# Substitutions in a minibinder against nucleoside diphosphate kinase

The target is a bacterial nucleoside diphosphate kinase.

Target sequence: MIKPTAFKAGSAEGILTMVKQNGFEIIKQKETHIPLETAKKHYEEHSEKPFFPGLIEFITSGKVMLVHLRKDNAILDLRNLMGNTNPEKAEEGTIRKIFGSSMTANAVHGSDSISSAKRELEIFSCLF

Starting binder: HEQEVLMMPHSFSERAMRRFFRMLEDYARERGVSVEELLREIFPASFDMMLEMYRRYARAAAA

All complex structures here are predicted, and every effect on binding is computed from them rather than measured.

## 1. E2F, L6Q and D48E

On the binder's strand, E2 lies near the target's acidic E25 and D72, and L6 rests against target E120, L121 and F124. Binder D48, in the third helix, hydrogen-bonds through its backbone to target T85.

The predicted verdict on these substitutions is unfavorable, and they are dropped. The binder shifts: F2 meets target A74 and I114, Q6 hydrogen-bonds to the backbone of target H109 and G110, and E48 only grazes target T85. Losing a hydrophobic anchor at position 6 may cause the shift, but no substitution is isolated.

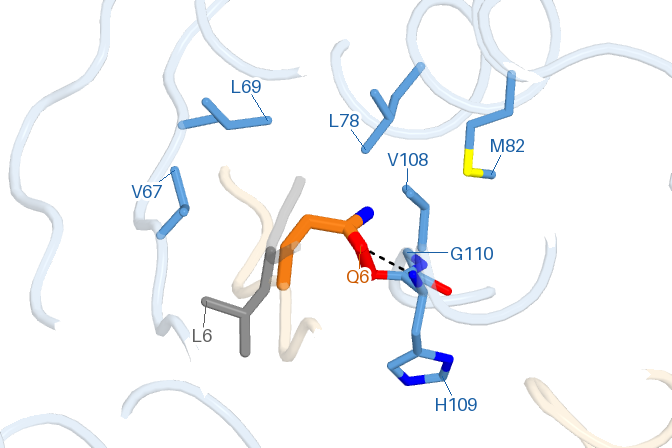
L6Q near target V67, L78, H109 and G110 (blue), with the old side chain gray, the new one orange and the old binder overlaid on the new pose. Only one of the repeated predictions is pictured each time, with dashes for its possible hydrogen bonds; the text counts only contacts that most of the models share.

## 2. Q3E

Binder Q3 pairs its backbone with target K71 and hydrogen-bonds to the backbone of target A74 and I75.

Carrying Q3E, the modelled complex appears about as stable as the starting one. Glutamate keeps these bonds, probably because it has the same reach and also accepts hydrogen bonds. Q3 stays.

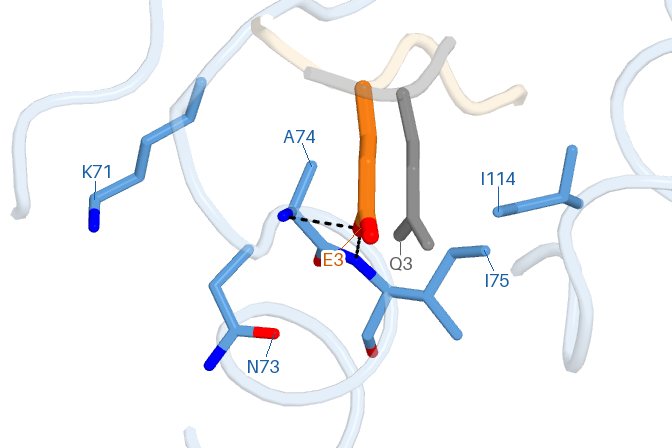
Q3E beside target K71, N73, A74 and I75.

## 3. F12Y and E52M

Binder F12, in the loop after the strand, sits among target F58, I59, T104 and A107. Binder E52, in the third helix, touches target T85 and N86.

Introduced together, the substitutions give a predicted affinity that is conserved, and neither is kept. Y12 still meets target F58 and I59, suggesting that either aromatic ring suits this hydrophobic patch, while M52 retains contact with target N86.

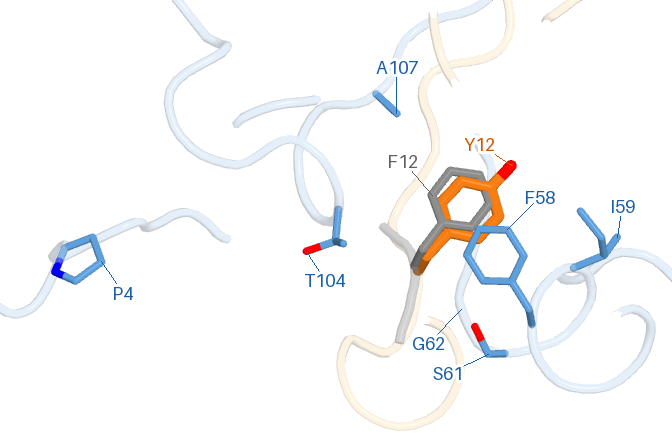
F12Y near target F58, I59 and T104.

## 4. E2T

Binder E2 leans on target R70 and makes a backbone hydrogen bond to target D72, whose negative charge it shares.

For this mutant, we would expect binding on par with the starting design. Threonine removes the like-charge pairing and adds a hydrogen bond to target D72, apparently too little to matter here. It is not adopted.

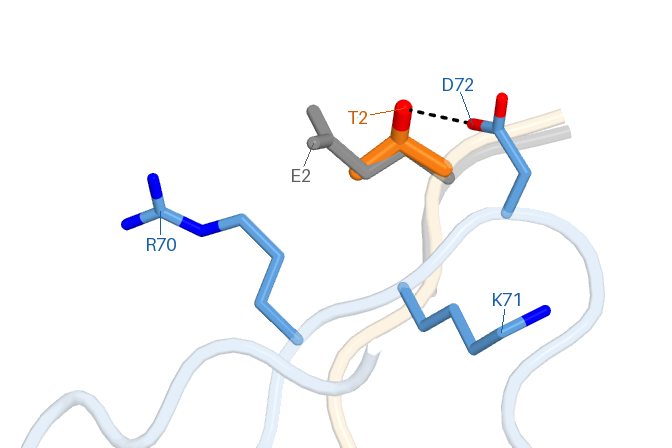
E2T beside target R70, K71 and D72.

## 5. E14H and D48K

Binder E14, in the first helix, only brushes target T104, while binder D48 lies against target T85.

The pair is computed to be binding-neutral and is set aside. H14 hydrogen-bonds to target T104, and K48 keeps the backbone bond to target T85. Binder F12 loses contacts with that same T104, so gain and loss may cancel.

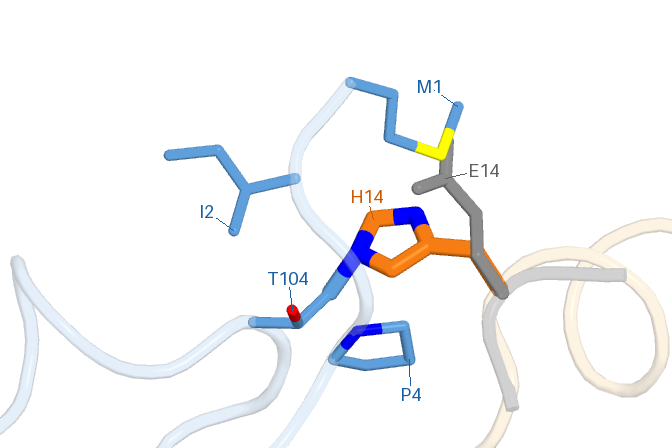
E14H near target M1, I2, P4 and T104.

## 6. R31E

Binder R31, in the first helix, has no persistent contact with the target.

R31E leaves the design a stronger predicted binder, and it becomes the best design so far. E31 also stays clear of the target, although binder R56 gains a hydrogen bond to the backbone of target S101. The charge reversal may act indirectly; its own contacts do not explain the result.

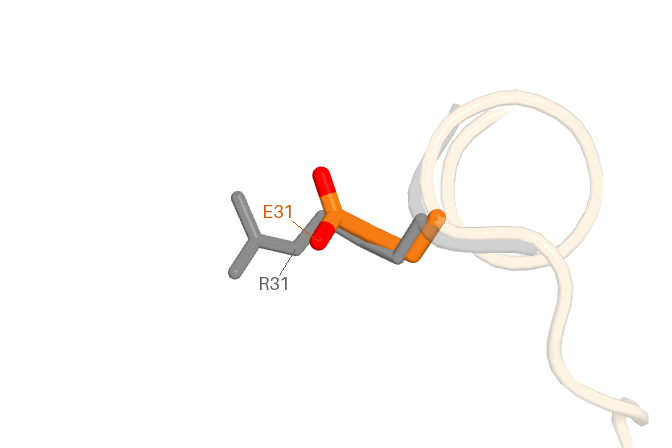
R31E, with the old binder overlaid on the new pose and no target residue near enough to draw.

## 7. Q3G and L6I

Binder Q3 nestles against target N73, A74 and I75, and binder L6 against target E120, L121 and F124.

For this pair, the computed verdict is unfavorable, and both are discarded. G3 keeps only its backbone pairing with target K71, I6 trades target F124 for H68 and F128, and binder E2 loses its hold on target R70 and D72. Flexible glycine may fray the strand, though isoleucine's different branching could also contribute.

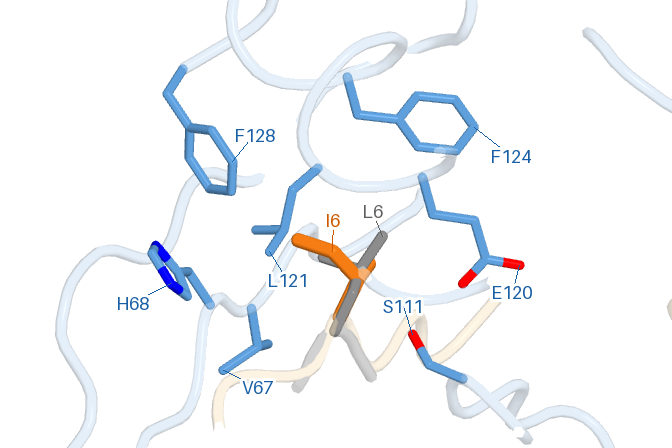
L6I among target H68, E120, L121, F124 and F128.

## 8. P9V and E30R

Binder P9, within the strand, touches target I15 and M65. Binder E30, in the first helix, makes no lasting target contact.

With both substitutions, the modelled complex appears more stable than that of the best design so far, and both are carried forward. V9 keeps contact with target I15 and backbone pairing with M65, R30 grazes target P50, and binder L6 now reaches target F128. Valine generally suits a strand better than proline, a plausible reason, but its effect cannot be separated from that of R30.

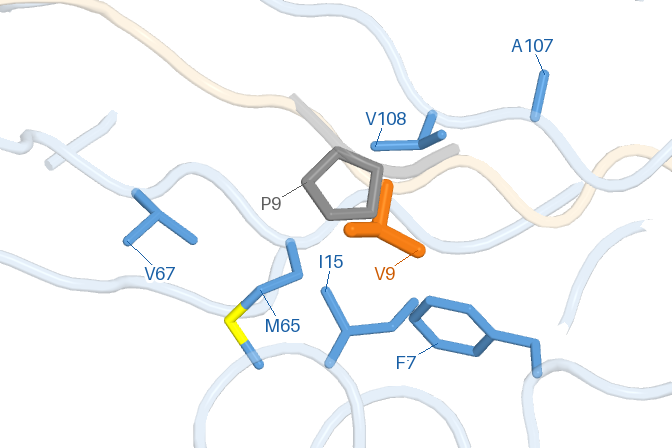
P9V near target I15, M65 and V108.

## 9. D48Y and R56H

In the binder's third helix, D48 now only skims target T85, and R56 hydrogen-bonds to the backbone of target G100.

Placed in the binder, these substitutions leave the computed affinity about unchanged and are not retained. Y48 settles against target T85, while H56 touches target M103 and gives up the hydrogen bond. Added surface contact may offset the lost polar one.

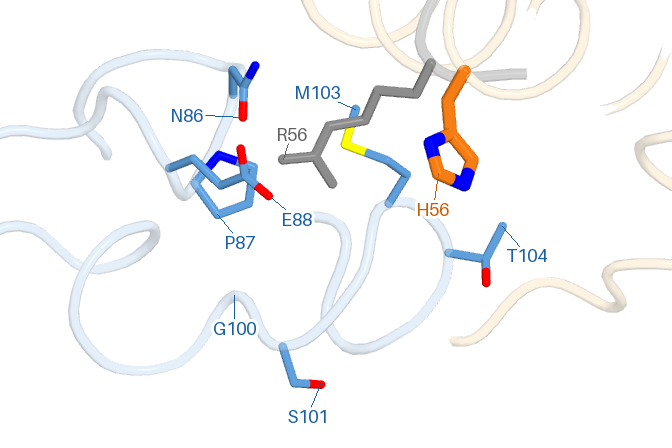
R56H near target G100, S101 and M103.

## 10. L24K and M49A

Binder L24, in the first helix, touches target F51, and binder M49, in the third, touches target A107.

We would expect this mutant to bind far more weakly than the best design so far, and it is rejected. K24 still reaches target F51, but A49 scarcely meets the target, and binder F20 loses target F51 and G54. A charge beside an aromatic patch and a gap left by methionine could each loosen the helices' fit.

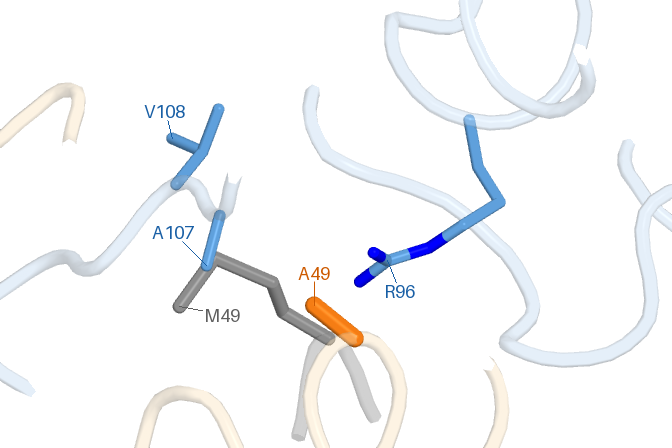
M49A near target R96, A107 and V108, with the old binder overlaid on the new pose.

## 11. L24M

Binder L24, which lies against target F51, now changes alone.

L24M is predicted to be binding-neutral. Methionine preserves the contact, suggesting that another hydrophobic side chain of similar size can serve here. Leucine stays.

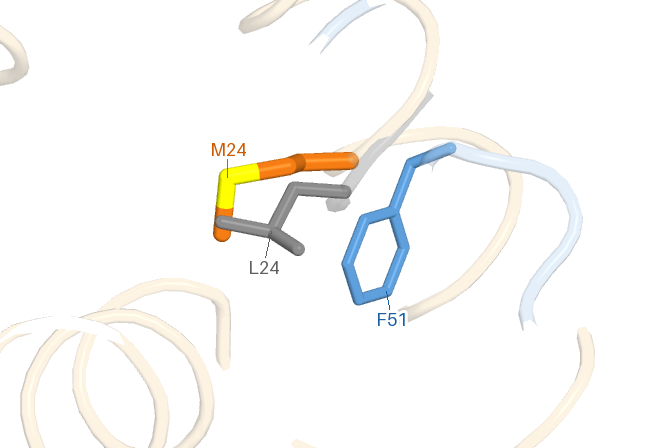
L24M beside target F51.

## 12. E2S

Binder E2 still touches target R70 and sits close to the like-charged target D72.

E2S leaves an equally good binder in the prediction and is not kept. Serine preserves the contact with target R70 and the backbone bond to D72. As in mutant 4, removing the charge alone seems to achieve little.

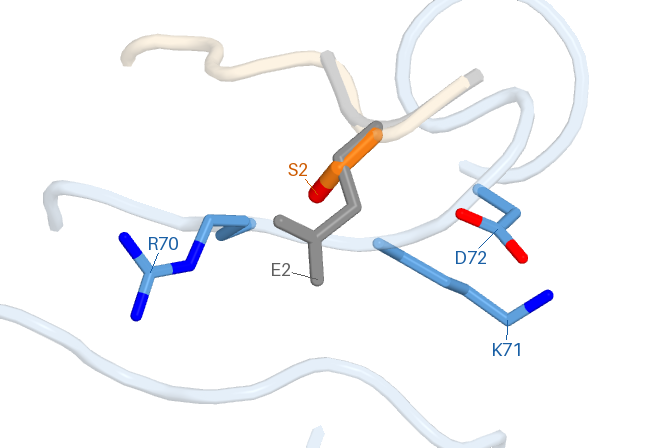
E2S beside target R70, K71 and D72.

## 13. E2T, F12Y and S46L

Binder E2 adjoins target R70 and D72, and binder F12 now contacts target F58, I59 and A105. Binder S46, in the loop before the third helix, just reaches target H109.

The predicted verdict on the three is favorable, and this mutant becomes the best design so far. T2 adds a hydrogen bond to target D72, Y12 moves its backbone pairing from target A105 to T104, and L46 rests against target H109. E2T and F12Y appeared earlier in neutral mutants, so leucine's larger nonpolar surface is a tempting explanation. However, the background has changed, and the three may act together.

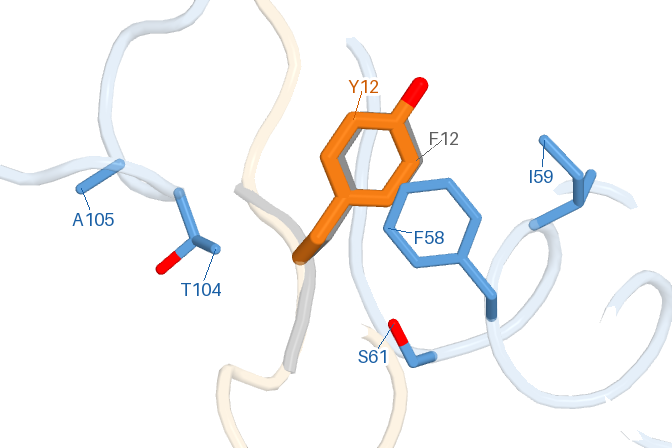
F12Y near target F58, I59, T104 and A105.

## 14. E4R

Binder E4, on the strand, touches target I27, hydrogen-bonds to target H68 and forms a salt bridge with target R70.

Carrying E4R, the modelled complex appears less stable than that of the best design so far, so E4 stays. Arginine still bonds to target H68 but puts a positive charge beside R70, and binder H10 and Y12 lose backbone pairings. The broken salt bridge is the likely cause.

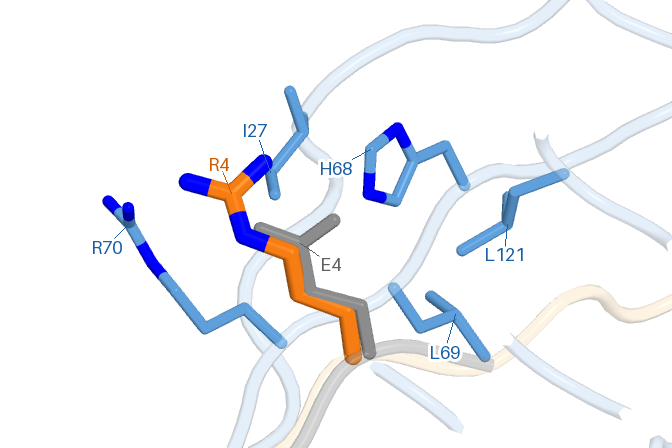
E4R beside target I27, H68 and R70.

## 15. E4Q

Binder E4, the salt-bridge partner of target R70, is here exchanged for its uncharged amide.

Introduced into the binder, E4Q compromises the predicted affinity and is dropped. Glutamine still touches target I27, H68 and R70 and keeps the hydrogen bond to H68, but cannot form the salt bridge. Together with E4R, this suggests that the negative charge itself matters.

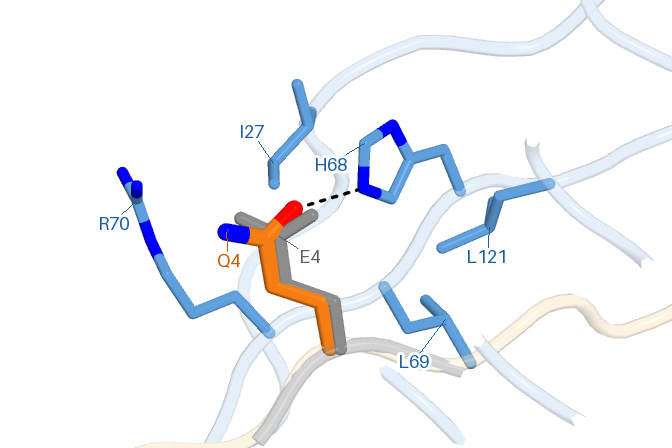
E4Q beside target I27, H68 and R70.

## 16. V9P, Y12F and M50P

Binder V9 contacts target I15, N106 and V108, and binder Y12 contacts target F58, I59 and T104. Binder M50, in the third helix, also leans on target F58.

For this mutant, we would expect binding far weaker than that of the best design so far, and it is discarded. P9 and F12 restore starting residues and keep many contacts, whereas P50 loses touch with the target. Proline probably disturbs the helix as well as removing a hydrophobic contact, though the reversions may share the cost.

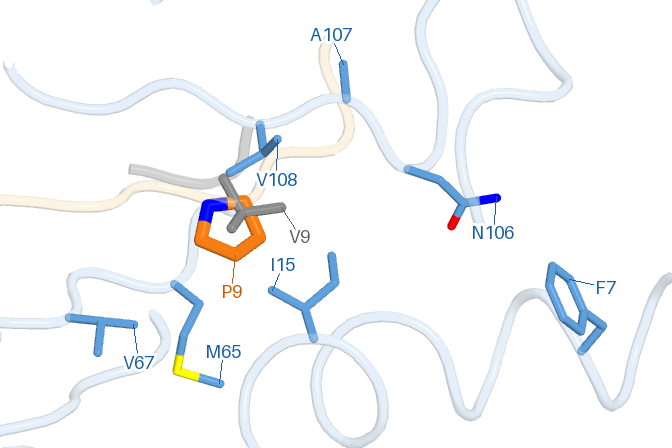
V9P near target I15, M65, N106 and V108.

## The final design and what the target favors

The best design overall is mutant 13, which carries E2T, P9V, F12Y, E30R, R31E and S46L and is predicted to bind far better than the start.

Final binder: HTQEVLMMVHSYSERAMRRFFRMLEDYARREGVSVEELLREIFPALFDMMLEMYRRYARAAAA

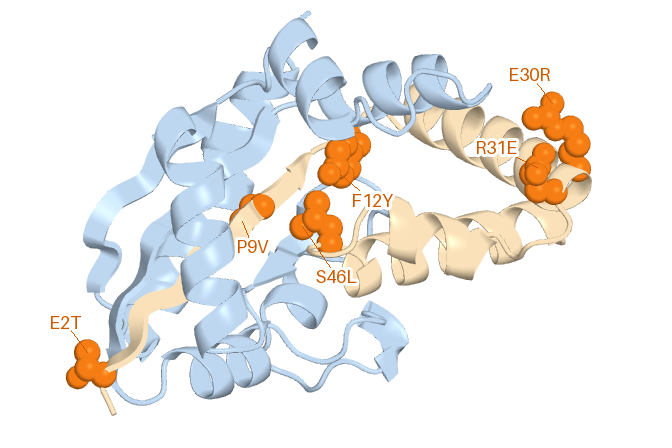
The whole final complex, with the target pale blue, the binder pale orange and side chains that differ from the start as orange spheres.

The predictions favor a binder strand that pairs its backbone with the target on both sides, along K63 to K71 and N106 to S111. Its hydrophobic residues, V5 through V9, cover target residues including I15, L69, L121 and F124. The clearest side-chain preference is for glutamate at binder position 4, facing target R70. Position 2 accepts glutamate, serine or threonine, and position 3 glutamine or glutamate.

Beyond the strand, the models favor nonpolar cover for target F51, L55, F58 and I59, supplied by an aromatic ring at binder position 12, leucine or methionine at 24, and binder F20, I42, F43 and M50. Binder L46 and M49 extend this cover to target H109 and A107. Glutamate at binder position 31 is also favored, for reasons the contacts leave open.

The predictions argue against removing the negative charge at binder position 4. With less certainty, since each came with other substitutions, they also discourage phenylalanine at 2, glycine at 3, glutamine or isoleucine at 6, lysine at 24, alanine at 49 and proline at 50.